Interviewer: The target is a carrier domain-containing protein from Pseudomonadota, and the site is a patch of helices and adjoining loops.

Its sequence is: MKTETMLIQILESVIGVKKVTGDTRFLDIGGNSLNLVEVLKQIKAKTGVAPSPRLFFDKTRSTVAALSAEIDTLREMSSAAAPVAG

The starting 74-residue minibinder is: SEEEEAASRERLIREFRQILEEIGPRIDKPAYAQMKKDISEIIKSGPSVEKLQKLLEFYREIREELLEEEKAAQ

Here is the predicted structure of the unmutated complex.
Amino acid sequence: MKTETMLIQILESVIGVKKVTGDTRFLDIGGNSLNLVEVLKQIKAKTGVAPSPRLFFDKTRSTVAALSAEIDTLREMSSAAAPVAG
Amino acid sequence: SEEEEAASRERLIREFRQILEEIGPRIDKPAYAQMKKDISEIIKSGPSVEKLQKLLEFYREIREELLEEEKAAQ
């Protein structure tokens, strides 16, 4: 499953909204500090990483697309830290 | 005790307010307005000290990152 699709599902479930897209910003759909606790918990459970809370309150980095890209970067960095045989 | 828990809650609420003051000049107005609303809701709901500490960690992290962004812009 694509990270963006996963994040859309989490946001729709936790915040209780529909029609979330890649251009959607966390705060624009009712995101707040209280529901962010659960959003981050679910992201961590599904991907093993969690983006900084700072991003969710950022004008340009809080879109679904931007947050999904950050999750992918964090996963790549976590995977790249594993020992490489030869 | 009840008295120690109330004192701890009061200290944490003061820290929330102080962190907000530090964040305000460094973040866009809509995000700041949401944070103020969130903290007001947190305080009104009367949450446990444990819940307050957990939520405070979010704002501590945000403050730290805003300070790092400011340093990087120098």
């Amino acid at each position: 499953m694509k990270t963006e699709t996963m994040l859309i599902q989490i946001l729709e479930s936790v915040i209780g909204v529909k029609k979330v897209t890649g251009d959607t910003r966390f705060l624009d759909i009712g995101g707040n500090s209280l529901n962010l606790v659960e959003v981050l918990k679910q992201i961590k459970a599904k991907t093993g990483v969690a983006p900084s809370p700072r991003l969710f309150f950022d004008k340009t980095r809080s879109t679904v697309a931007a947050l999904s890209a950050e999750i992918d970067t964090l996963r790549e960095m976590s995977s790249a830290a594993a020992p490489v045989a030869g | 005790s009840e008295e120690e828990e109330a004192a701890s809650r009061e200290r944490l609420i003061r820290e929330f307010r102080q962190i907000l003051e530090e964040i305000g000049p460094r973040i866009d107005k809509p995000a700041y307005a949401q944070m103020k609303k969130d903290i007001s809701e947190i305080i009104k709901s009367g949450p446990s000290v444990e819940k307050l500490q957990k939520l405070l960690e979010f704002y501590r992290e945000i403050r730290e990152e805003l300070l790092e962004e400011e340093k990087a812009a120098q």

How do they meet?

Designer: The binder's second and third helices cover hydrophobic target residues, including L34, V37, P53 and F57, and polar ones such as S33 and R54. All structures and effects here are computed, and none is measured. Each variant is built on the incumbent, the best design so far, and compared with it.

Interviewer: What does the mutation M35N do in helix 2?

Designer: Binder M35 rests against target F57. With asparagine, predicted affinity is far lower, and no reliable pose emerges. A short polar amide probably cannot cover the ring as methionine does.

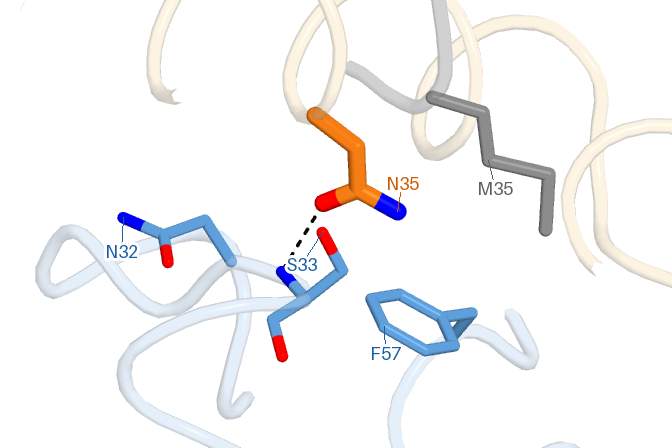
M35N near target N32, S33 and F57, with the old side chain gray, the new one orange and target residues blue. Throughout, dashed lines are the polar contacts of just the one model drawn; the text follows the consensus of the predictions, so the two can differ.

Interviewer: And D38T, a turn further along?

Designer: Binder D38 touches target N32 and hydrogen-bonds to both the side chain and backbone of target S33. The variant is far inferior by the score, and its placement is uncertain. Threonine likely cannot reproduce the carboxylate's bonds.

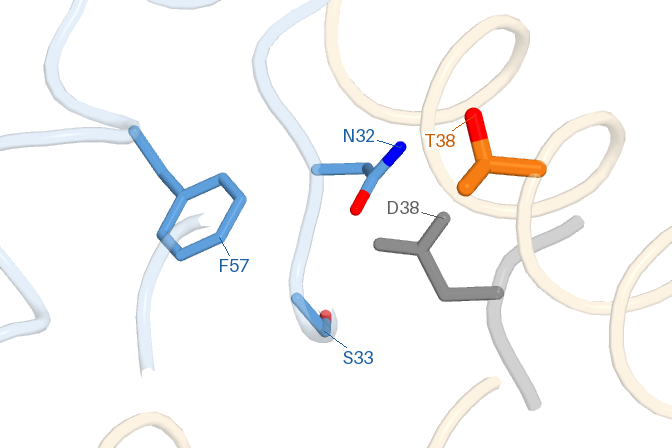
D38T beside target N32, S33 and F57.

Interviewer: What about L55I in helix 3?

Designer: Binder L55 lies against target L34 and V37. Isoleucine is predicted to boost binding, making this the incumbent. It keeps both contacts and adds target S33, while binder D38 and K51 gain target L34, although binder I62 loses target P53 and F57. Branching nearer the backbone may fit this surface better.

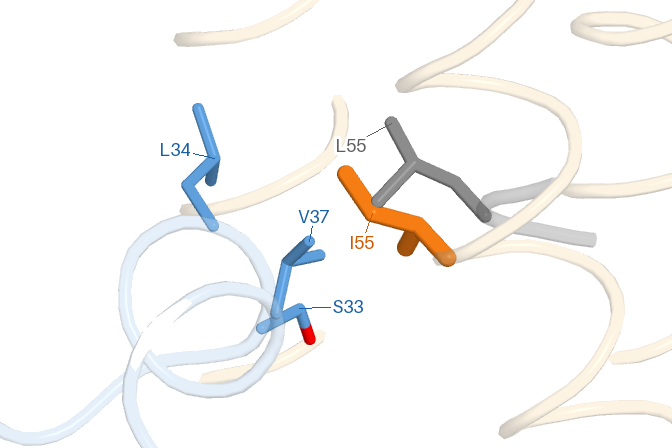
L55I with target S33, L34 and V37.

Interviewer: How does D38Y fare?

Designer: Binder D38 still bonds to target S33, between target N32 and L34. Tyrosine is predicted to diminish binding sharply, leaving no dependable pose. Together with threonine, this suggests a need for aspartate's compact hydrogen-bonding geometry.

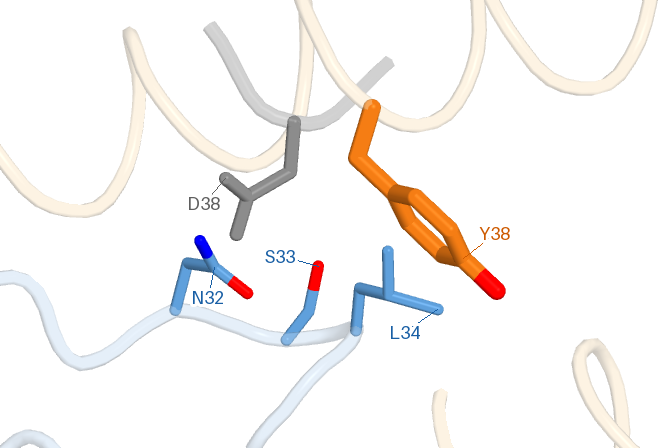
D38Y with target N32, S33 and L34.

Interviewer: Suppose A31M and F58M come together?

Designer: Binder A31, in helix 2, touches target F57, while binder F58, in helix 3, spans target L36, V37, L40 and P53. Predicted affinity is much lower. The pose shifts, with binder M31 on target P53, R54 and F57, and binder M58 on target L34 and V37. Binder M35 loses target F57, perhaps displaced by its bulkier neighbor, but neither mutation is isolated.

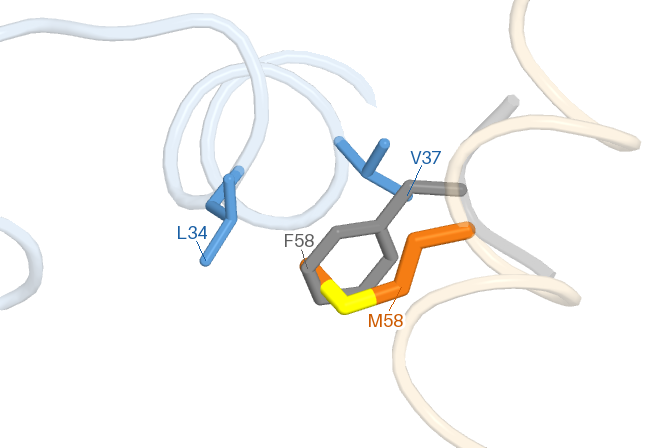
F58M near target L34 and V37, with the old binder overlaid on the new pose.

Interviewer: What happens with Q34L?

Designer: Binder Q34, in helix 2, meets target L27 and N32. Predicted affinity is about the same, so the incumbent stays. Leucine keeps target L27 and trades N32 for F57 and K59, while binder Y59 loses its hydrogen bond to target S33. Gains and losses may cancel.

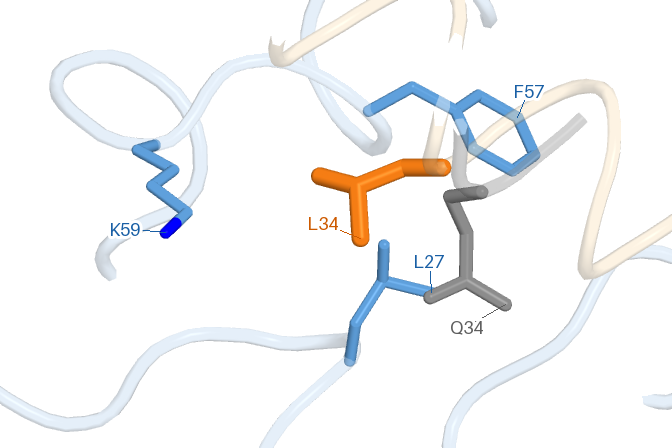
Q34L near target L27, F57 and K59, with the old binder overlaid on the new pose.

Interviewer: And I42Y with I55L?

Designer: Binder I42, in helix 2, touches target L34, and binder I55 touches target S33, L34 and V37. By the score, the pair is far inferior, with no convincing pose. The starting design accommodates leucine at 55, so crowding by tyrosine is plausible, though unproven.

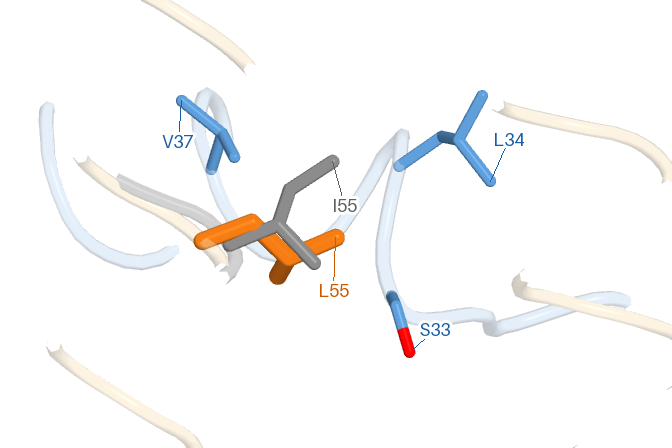
I55L near target S33, L34 and V37, with the variant overlaid on the earlier pose.

Interviewer: What of F16L with E61Q?

Designer: Binder F16, in helix 1, has no lasting target contact, and binder E61, in helix 3, leans on target P53. This variant is superior by the score, and both mutations carry forward. Binder L16 stays off the interface, Q61 keeps target P53, and binder I62 regains target F57. Altered internal packing or the removed charge might help, but their effects cannot be separated.

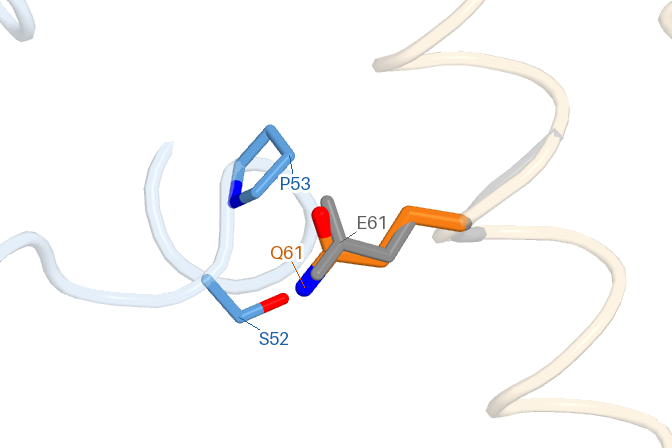
E61Q beside target S52 and P53.

Interviewer: How about I55T?

Designer: In this incumbent, binder I55 sits against target S33 and L34. Predicted affinity is far lower with threonine, which only grazes those residues and target V37. Threonine also branches near the backbone, so nonpolar bulk seems necessary too.

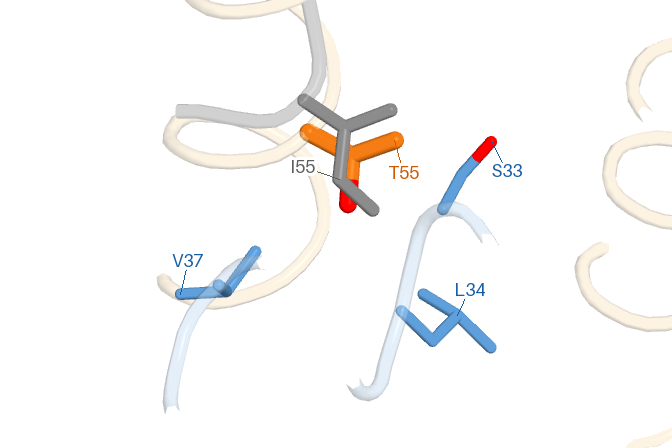
I55T with target S33, L34 and V37.

Interviewer: What does E65R do?

Designer: Binder E65, in helix 3, hydrogen-bonds to target S52. Arginine is predicted to diminish binding greatly, and no trustworthy pose results. It probably forfeits that bond and brings positive charge near target R54.

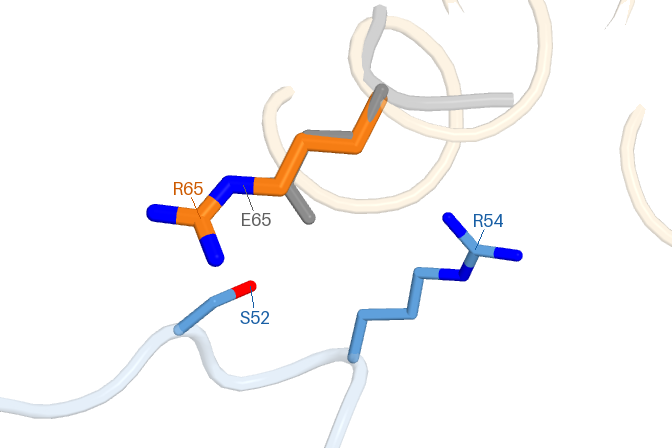
E65R near target S52 and R54, with the variant overlaid on the earlier pose.

Interviewer: And F58M paired with L66V?

Designer: Binder F58 covers target L36, V37, L40 and P53, and binder L66, later in helix 3, lies along target R54. The variant is about level by the score and is not kept. Methionine exchanges target L40 for S33, and valine still meets target R54. Both apparently preserve enough nonpolar contact.

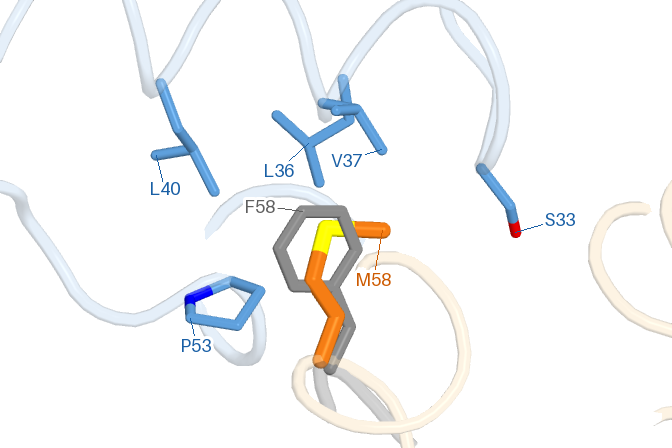
F58M among target S33, L36, V37, L40 and P53.

Interviewer: What about F58K?

Designer: This replaces the same ring on the same hydrophobic patch. Predicted affinity is much lower. Lysine reaches target L40 and P53 but loses L36 and V37, and its charge likely suits these surroundings poorly.

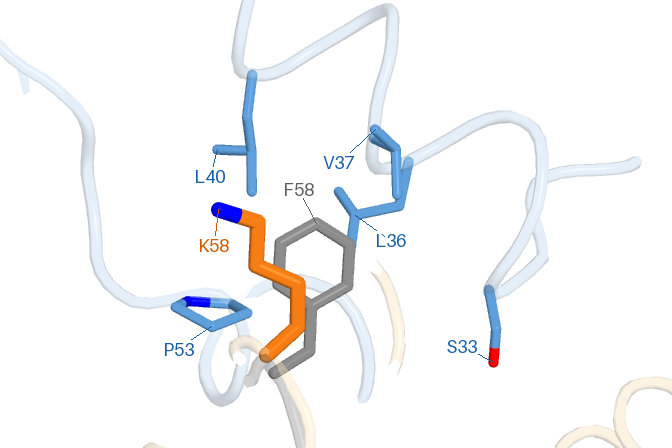
F58K among target S33, L36, V37, L40 and P53.

Interviewer: How does D28P turn out?

Designer: Binder D28, in a loop, hydrogen-bonds to the backbone of target K59 but sits near the similarly charged target D58. Predicted affinity is essentially unchanged, and the incumbent remains. Proline makes no persistent target contact, so relief from repulsion may offset the lost bond.

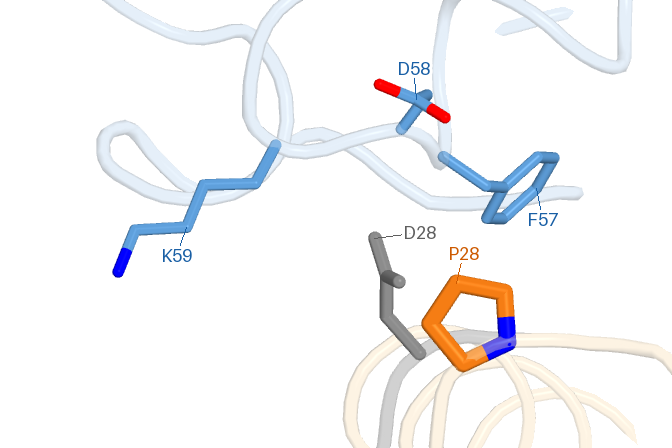
D28P near target F57, D58 and K59.

Interviewer: And M35N combined with K54R?

Designer: Binder M35 contacts target F57, and binder K54, in helix 3, contacts target V37. The combination is far inferior by the score. Asparagine merely brushes target S33 and F57, and the new arginine hardly reaches target V37. Given its result alone, M35N could account for this.

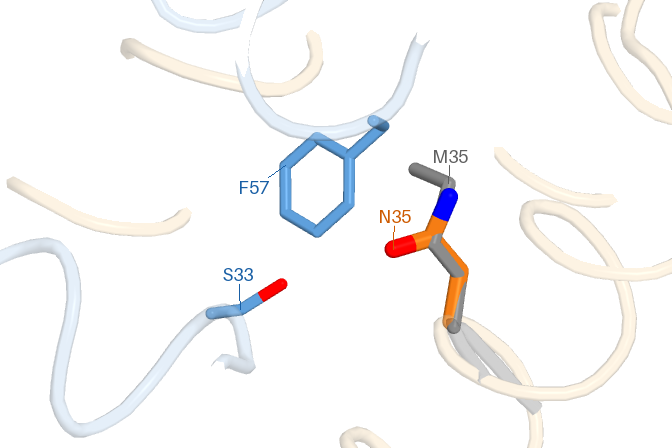
M35N beside target S33 and F57.

Interviewer: What comes of L66E?

Designer: Binder L66 rests on target R54. Glutamate is predicted to diminish binding substantially, even though it forms a salt bridge with that arginine. Nonpolar contact here may be worth more than a charge pair that competes with water.

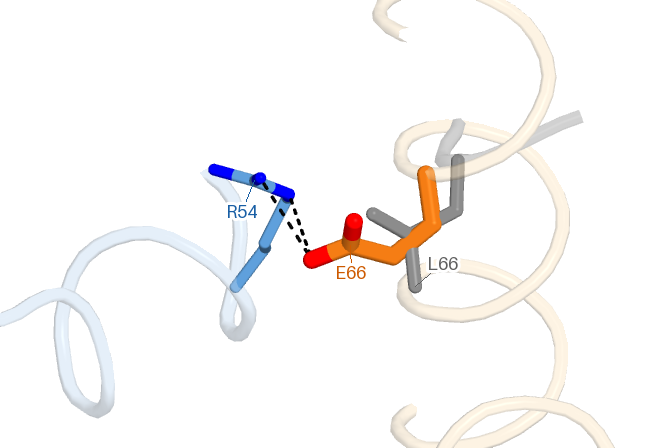
L66E beside target R54.

Interviewer: What about Y59F with Q61E?

Designer: In helix 3, binder Y59 hydrogen-bonds to target S33, and binder Q61 touches target P53. Predicted affinity is lower. Phenylalanine meets target S33 without a hydroxyl to bond with, and glutamate holds no steady contact. Either loss could contribute.

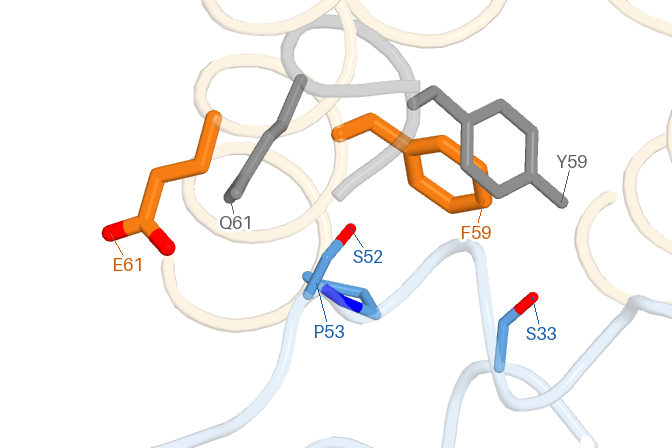
Y59F and Q61E with target S33, S52 and P53.

Interviewer: And Q34H?

Designer: Binder Q34 lies against target L27 and N32. By the score, histidine is far inferior. It keeps target L27 and bonds to the backbone of target G31, but binder D28, D38 and K51 lose their respective contacts with target K59, L34 and V37. Since leucine is tolerated, the rigid ring may be disturbing the wider fit.

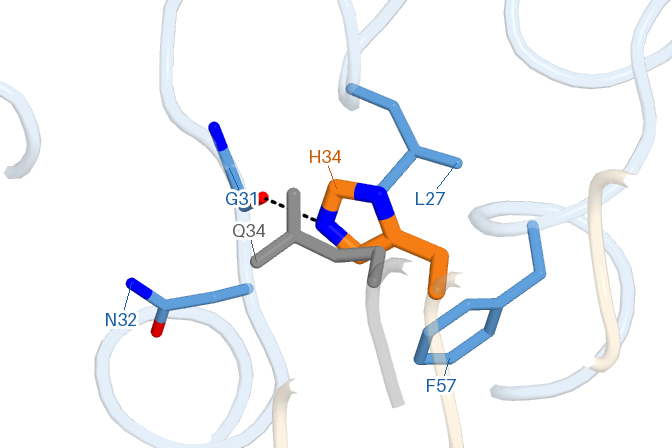
Q34H with target L27, G31, N32 and F57.

Interviewer: What does S45F do?

Designer: Binder S45, in helix 2, only skims target L34. Predicted affinity is about equal, and the mutation is not retained. The ring finds no stable target contact, suggesting that this position is peripheral.

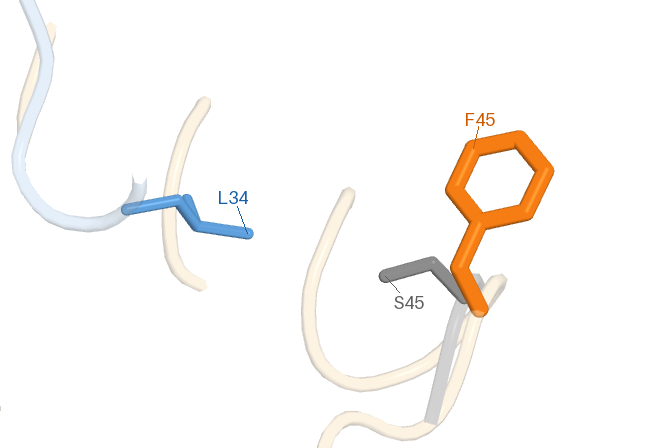
S45F near target L34.

Interviewer: Which design is best overall?

Designer: The one carrying F16L, L55I and E61Q. It is far superior to the start by the score, and its interface is modelled with confidence.

Its sequence is: SEEEEAASRERLIRELRQILEEIGPRIDKPAYAQMKKDISEIIKSGPSVEKLQKILEFYRQIREELLEEEKAAQ

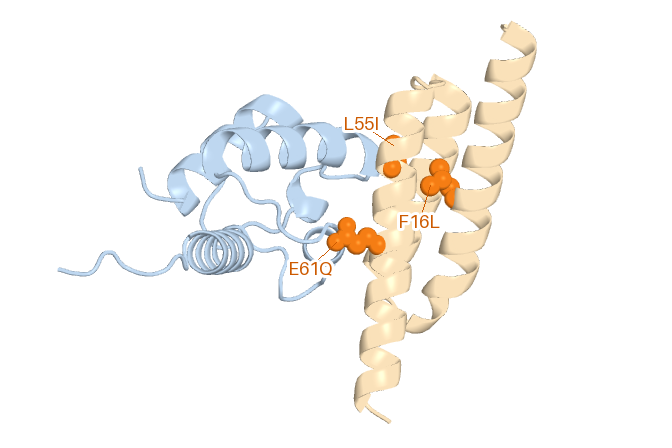
The final complex, with the target pale blue, the binder pale orange and the side chains changed by F16L, L55I and E61Q as orange spheres.

Interviewer: So what does this target want from a binder?

Designer: The predictions favor hydrophobic contact around precise hydrogen bonds. Binder M35 covers target F57, binder I55 fits against target S33 and L34, and binder F58 spans target L36, V37, L40 and P53, where methionine may also serve. Binder D38 and Y59 bond to target S33, and binder E65 to target S52. Against target R54, binder position 66 does better with a nonpolar side chain, while binder E69 supplies the salt bridge. Binder L16 and Q61 are favored as a pair.

On the binder, the predictions argue against small polar residues at 35 or 55, threonine or tyrosine at 38, histidine at 34, positive charge at 58 or 65, and glutamate at 66.